# Reshaping a nanobody against YoeB

The target is YoeB, a bacterial endoribonuclease.

Target sequence: MELRWSKNALKDIEYWKKTDSTKVKRIKELINNIVDSPYEGIGKPEPLRFEWTGYWSRRINSEHRLIYKYNEQYIEIVSCRYHYGK

Starting nanobody: QVQLAESGGGLVQPGGSLRLSCSASGGSGRLDYMGWYRQAPGKQRELVASIINDGGESTNYADSVKGRFTISRDNVEKRVYLEMNNLKPEDTAVYYCNAMSLNSVYWGQGTQVTVSS

Predicted complex (target, then binder):
């Protein structure tokens, strides 16, 4: 499964690598679960609406979300820090 | 492309021990995350143990295996191991090796572990 990171998502994962590796572990576990079950599973999967239709969120914790879009060829990772919509 | 190959599965009595091994071959990307997942019949694939290279070696374990299973890694040979002690019937599953680079997720084909008297 290919992973495609937006510029913002790359900044977010590098932030976590430097500041809190537990978030890196959680994000990777969420990605593994998305591969197996794109719209069900851990992290309370929820669809996004409006201009983000087709994108989903998973909870990293109470404050932070993994925002992604799945298709059979790749997972697009849009962000993995803060809430959708800021 | 990275290929993952598991070995070390088999049939063991309750209370017994097994050691799983996984080797990664091919590809040019760094594998920052390696781990073991398992899937019992009729259940979703679940994390067993993972190890990440973050300046040291950080490990994570499912609650059901803490104190009984140990993950370790050989970064030079790109191998990951799972030492399983005090095995229980509920540990029966197909065990999958897992690895991630920045741009890819990889899974092995799995090795069967059966714990039965």

Numbering is sequential along each chain, not by an antibody scheme. The site combines a helical face of YoeB, including K25, K28 and N32, with the strand running from M1 to W5. The nanobody meets it with its three CDR loops and part of its framework.

All structures and outcomes here come from computational predictions of the interface, not from measurement. Each round swaps residues in the best design so far and is compared with it. Only improvements carry forward.

## Round 1: Y to N at position 33, L to W at position 102

Is predicted binding enhanced by these CDR1 and CDR3 swaps? No, it is greatly diminished. Originally, Y33 lies against the target's K28, and L102 against its W5 and L10. The variant has no reliable pose, so the loss of one ring cannot be separated from the addition of another.

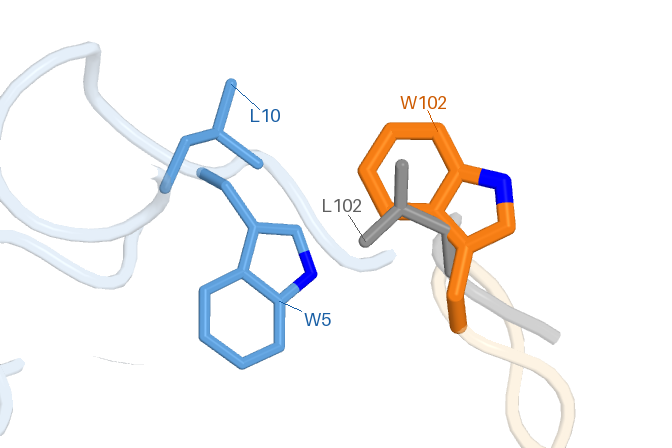
L to W at position 102 beside W5 and L10, with the old side chain gray, the new one orange and target residues blue. Each close-up shows one of several predicted models, with close polar atoms joined by dashes; the description keeps to bonds found in a majority of the models.

## Round 2: Y to R at position 33

What's the predicted verdict on this CDR1 swap? Unfavorable: much weaker binding, with no dependable placement. Tyrosine offers a flat surface to the target's K28, whereas arginine probably brings an unwelcome positive charge near that lysine.

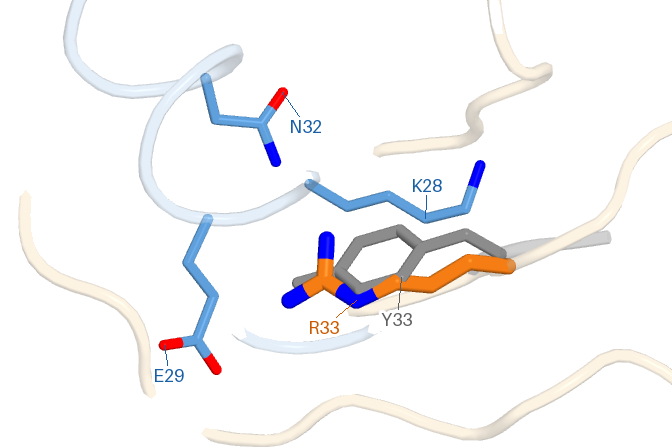
Y to R at position 33, overlaid on the earlier pose near target K28, E29 and N32.

## Round 3: M to L at position 100

Would this CDR3 swap make modelled binding worse or better? Far worse. Methionine nestles against the target's K28, I31 and N32, while the leucine variant finds no convincing pose. Both are hydrophobic, so branching may spoil a fit that suits a flexible, unbranched chain.

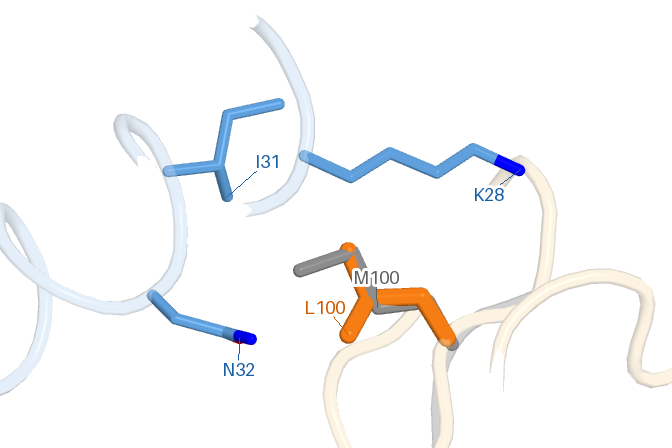
M to L at position 100 beside target K28, I31 and N32.

## Round 4: S to N at position 101, L to A at position 102

Would this CDR3 pair be a predicted gain or loss? A large loss. S101 only grazes the target's L3, while L102 rests on its W5 and L10. With no trustworthy pose for the variant, either swap could be responsible.

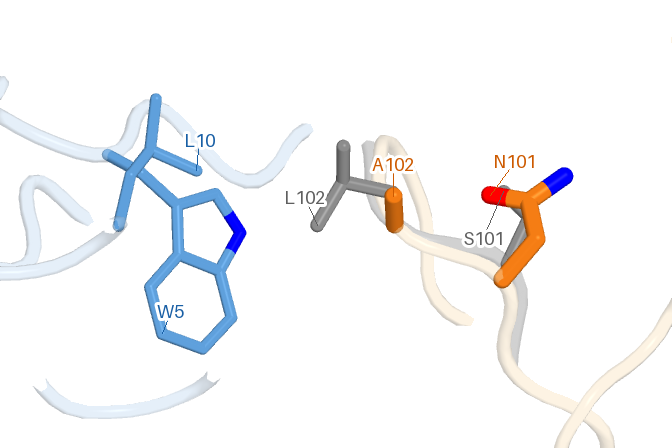
S to N at position 101 and L to A at position 102, overlaid on the earlier pose near target W5 and L10.

## Round 5: V to A at position 105

Is computed binding enhanced by this CDR3 swap? No, it is diminished. Alanine keeps the backbone hydrogen bond to the target's M1 but loses valine's contact with its L3 and V35. It seems too small to cover that hydrophobic patch.

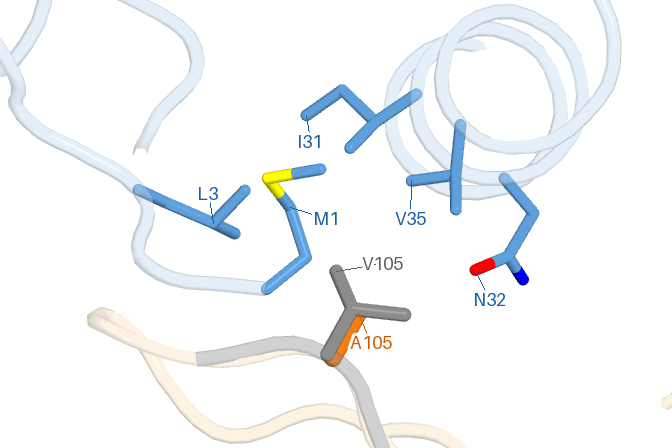
V to A at position 105 beside target M1, L3 and V35.

## Round 6: N to T at position 103

What's the modelled verdict on this CDR3 swap? Indifferent: no real change. The hydrogen bond to the target's L3 runs from backbone to backbone, and threonine retains it. Either small polar side chain appears to serve.

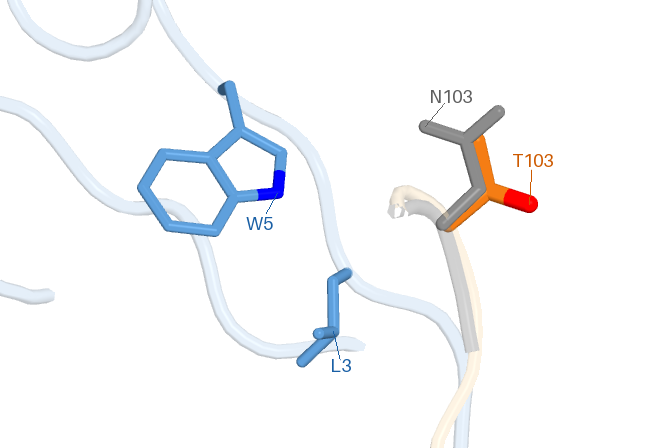
N to T at position 103 beside target L3 and W5.

## Round 7: I to L at position 52

Would this CDR2 swap make predicted binding worse or better? Better, and it carries forward. Both isomers lean on the target's V24 and K25, so the contacts do not explain the gain. Leucine's more distant branch may fit that surface more comfortably.

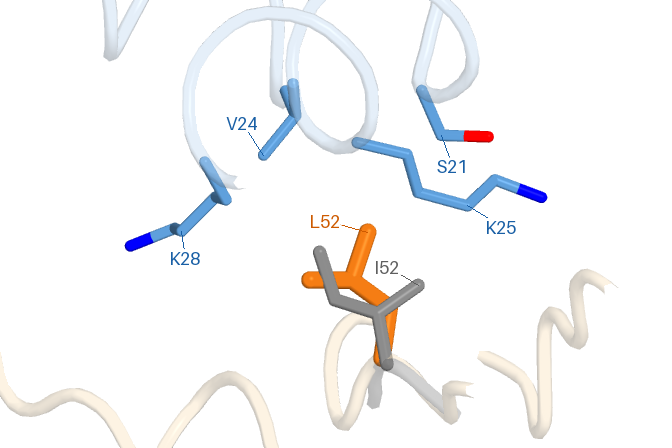
I to L at position 52 beside target V24 and K25.

## Round 8: Y to K at position 33

Would this CDR1 swap be a computed gain or loss? A large loss, leaving no reliable pose. As with arginine, a flexible, positive chain replaces the ring lying on the target's K28. Lost packing and charge repulsion are both plausible causes.

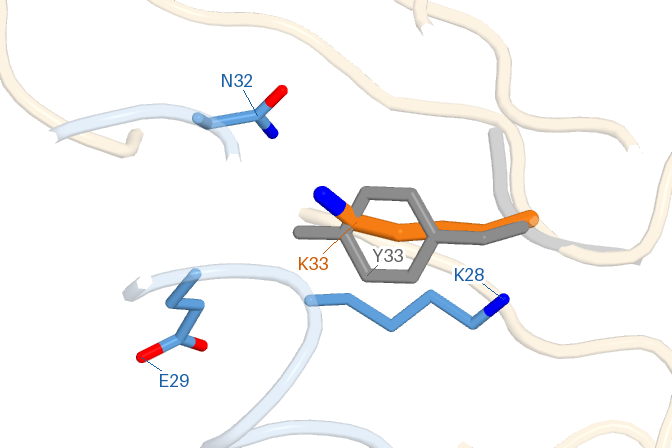
Y to K at position 33, overlaid on the earlier pose near target K28, E29 and N32.

## Round 9: S to D at position 58

Is modelled binding enhanced by this CDR2 swap? Yes, and it is kept. Serine hydrogen-bonds to the target's K25. Aspartate presses against that lysine, forms a salt bridge with it and also hydrogen-bonds to the target's S21. Matching the lysine's charge probably explains the gain.

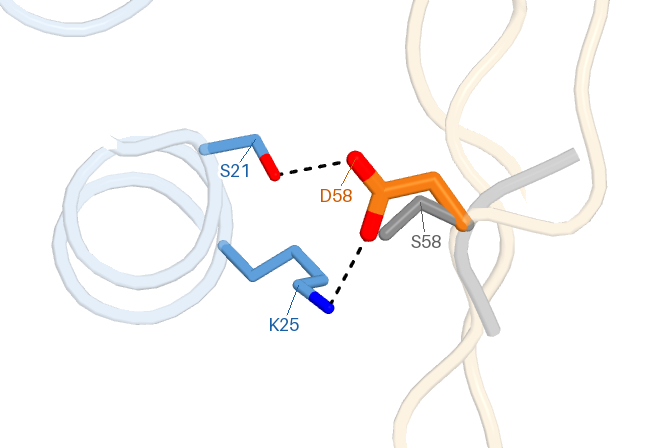
S to D at position 58 beside target S21 and K25.

## Round 10: D to S at position 32, N to K at position 103

What's the predicted verdict on these CDR1 and CDR3 swaps? Unfavorable: much weaker binding. The binder's D32 brushes the target's K17, and serine brushes its K28 instead. K103 keeps the backbone bond to the target's L3. These small shifts do not explain the drop, though both swaps make the binder more positive against a lysine-rich site.

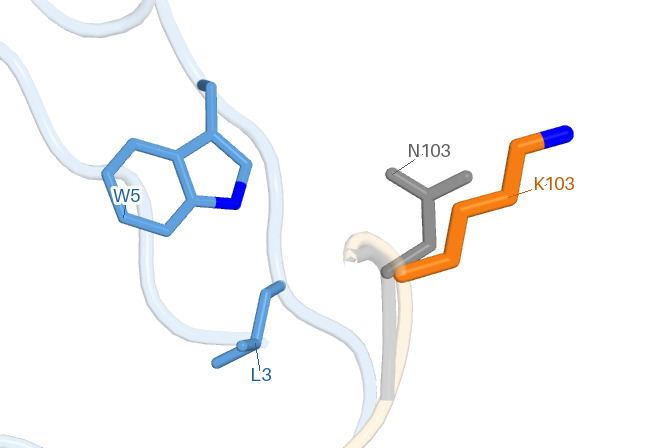
N to K at position 103 beside target L3 and W5.

## Round 11: S to G at position 101

Would this CDR3 swap make computed binding worse or better? Worse. Both residues only skim the target's L3, though elsewhere the binder's R45 loses its packing against the target's D36. Glycine may loosen the loop, but the local contacts offer no explanation.

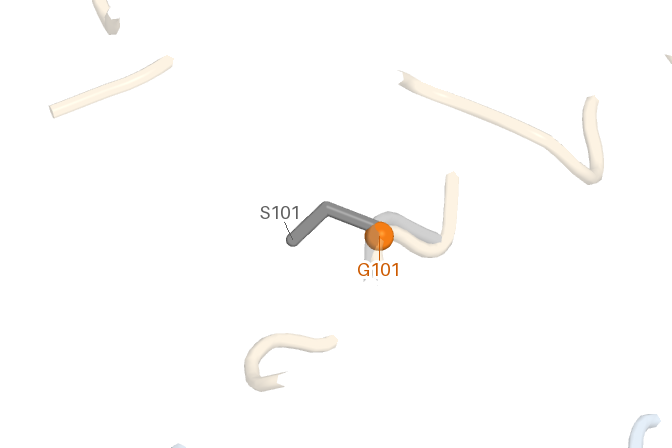
S to G at position 101, with no target residue close enough to draw.

## Round 12: G to R at position 55

Would this CDR2 swap be a predicted gain or loss? Neither one. Neither residue touches the target consistently, which is probably why so large a change is tolerated.

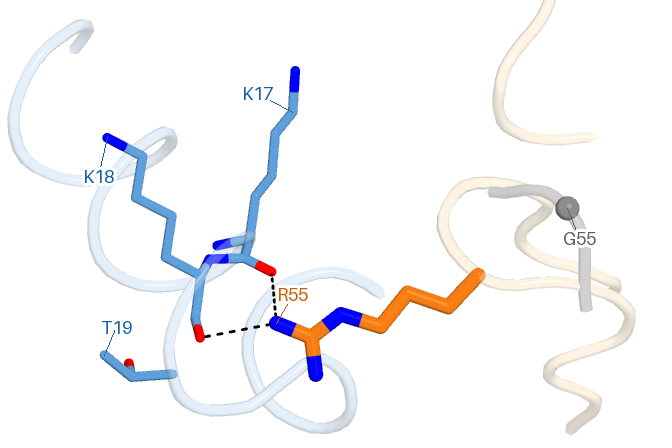
G to R at position 55 near target K17, K18 and T19.

## Round 13: T to S at position 59, M to V at position 100

Is predicted binding enhanced by these CDR2 and CDR3 swaps? No, it is diminished. Serine preserves threonine's backbone hydrogen bond to the target's K25. Valine still meets the target's K28 but, unlike methionine, misses I31 and N32. Its short reach is the likelier cause, though the swaps are not separated.

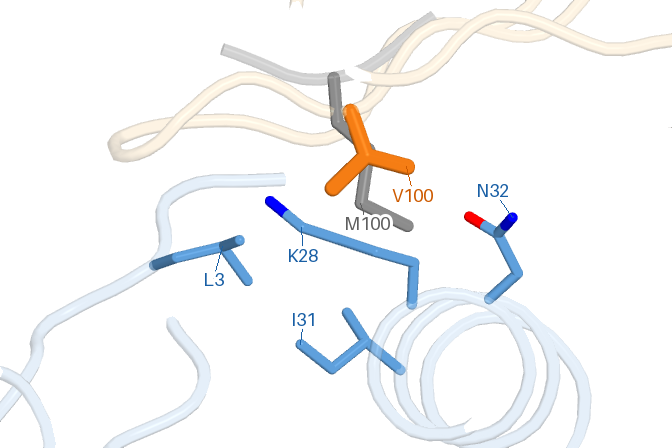
M to V at position 100 beside target K28, I31 and N32.

## Round 14: D to K at position 58, M to L at position 100

What's the computed verdict on these CDR2 and CDR3 swaps? Unfavorable: much weaker binding. K58 gives up aspartate's bonds to the target's S21 and K25, and puts like charges near each other. L100 keeps contact with the target's K28 but loses I31 and N32. Leucine alone fares badly in round 3, so the lysine's share is uncertain.

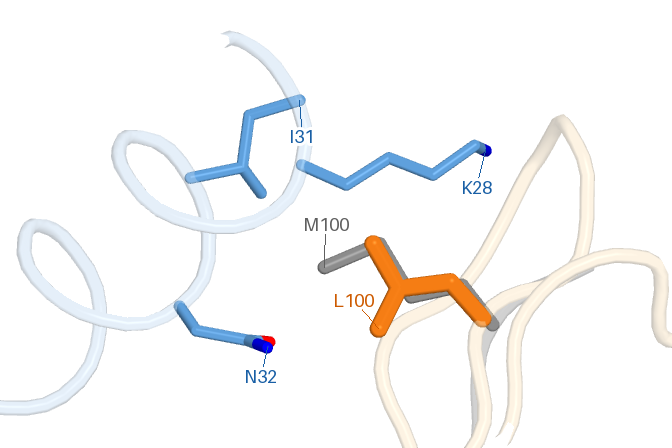
M to L at position 100 beside target K28, I31 and N32.

## Round 15: L to D at position 102

Would this CDR3 swap make modelled binding worse or better? Neither. Aspartate loses leucine's packing on the target's W5 and L10 but keeps the backbone hydrogen bond to W5. That packing appears dispensable, which cautions against blaming position 102 for rounds 1 and 4.

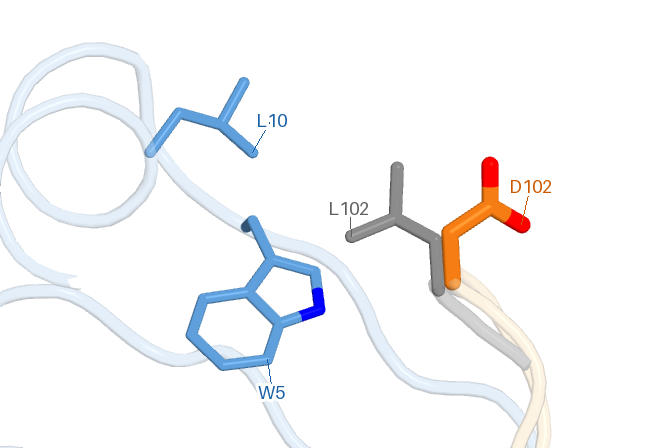
L to D at position 102 beside target W5 and L10.

## Round 16: D to L at position 58

Would this CDR2 swap be a predicted gain or loss? A loss. Leucine lies against the target's S21, T22 and K25, but forms neither the hydrogen bond nor the salt bridge. Some framework packing also disappears. Nonpolar contact seems a poor substitute for charge pairing here.

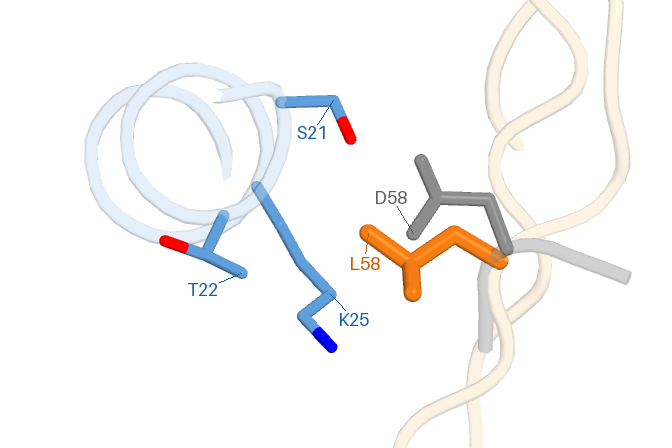
D to L at position 58 beside target S21, T22 and K25.

## Round 17: N to L at position 53, M to Q at position 100

Is computed binding enhanced by these CDR2 and CDR3 swaps? Yes, and both carry forward. Position 53 has no lasting target contact before or after. Glutamine gives up methionine's packing on the target's I31 and N32, but stays against K28 and hydrogen-bonds to the K28 backbone and to N32. An unbranched chain with a polar tip plausibly suits this spot, though neither swap is tested alone.

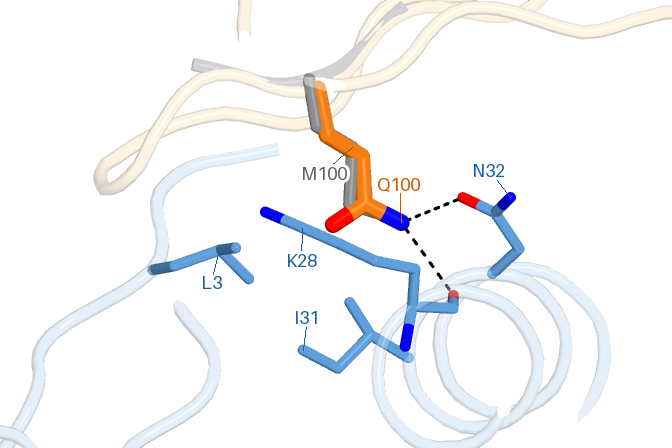
M to Q at position 100 beside target K28, I31 and N32.

## Round 18: V to T at position 105

What's the modelled verdict on this CDR3 swap? Unfavorable: much weaker binding, with no credible pose. Threonine has nearly valine's shape but replaces a methyl with a hydroxyl. That polar group is probably ill suited to the target's hydrophobic L3 and V35.

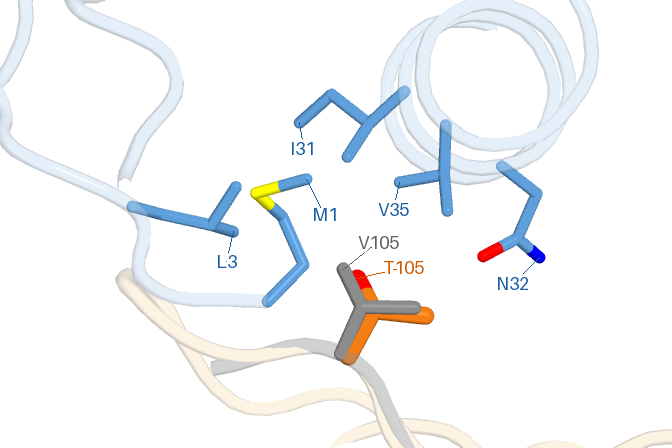
V to T at position 105, overlaid on the earlier pose near target M1, L3 and V35.

## Round 19: D to Y at position 32, N to Y at position 103

Would these CDR1 and CDR3 swaps make predicted binding worse or better? Far worse. In the best design so far, D32 forms a salt bridge with the target's K28, and N103 bonds to the backbone of its L3. The variant cannot be placed reliably, so lost charge and added bulk both remain suspects.

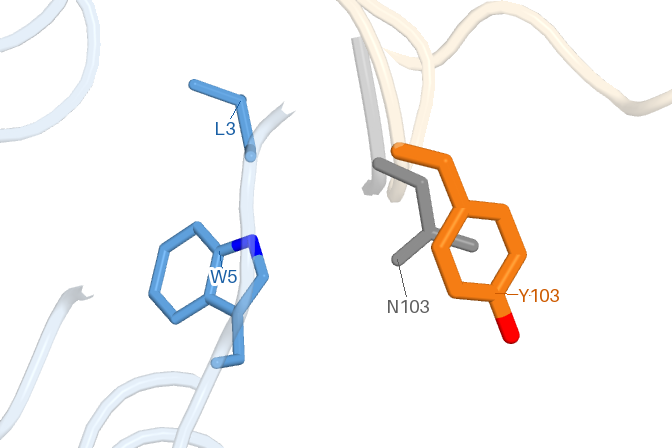
N to Y at position 103 beside target L3 and W5.

## The overall best design

The best design comes from round 17 and combines I to L at position 52, N to L at position 53, S to D at position 58 and M to Q at position 100. It is predicted to bind far better than the start, with a confidently modelled interface.

Final sequence: QVQLAESGGGLVQPGGSLRLSCSASGGSGRLDYMGWYRQAPGKQRELVASILLDGGEDTNYADSVKGRFTISRDNVEKRVYLEMNNLKPEDTAVYYCNAQSLNSVYWGQGTQVTVSS

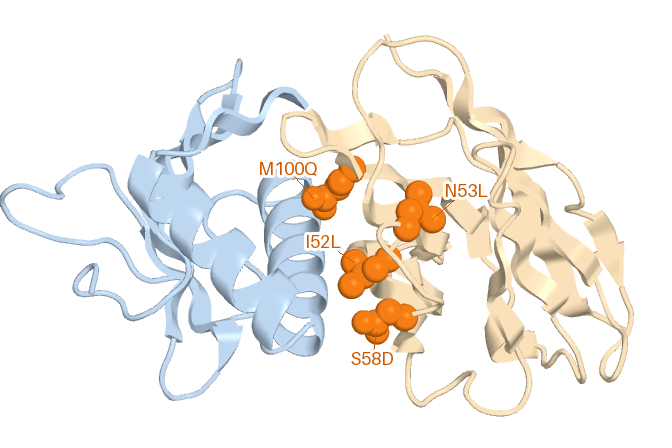
The final complex, with the target pale blue, the binder pale orange and the changed side chains as orange spheres.

## What this target wants from a binder

Along the helix, the predictions favor leucine at binder position 52 against the target's V24 and K25, and aspartate at 58 to pair with K25. Around the target's K28, they favor keeping the binder's D32 and Y33, with a long, unbranched residue at 100, where glutamine can also bond to N32. The binder's Y37, N98 and W107 meet N32 too, and its R45 pairs with the target's D36, although none of these is varied.

Along the strand, binder positions 102, 103 and 105 make backbone hydrogen bonds. Position 102 accepts leucine or aspartate, and 103 accepts asparagine or threonine, but 105 favors valine's hydrophobic bulk against the target's L3 and V35.

The predictions argue against positive charge at 33, leucine at 58 or 100, glycine at 101, and a smaller or polar residue at 105. Lysine at 58 and valine at 100 also look unpromising, though each is tried only alongside another swap.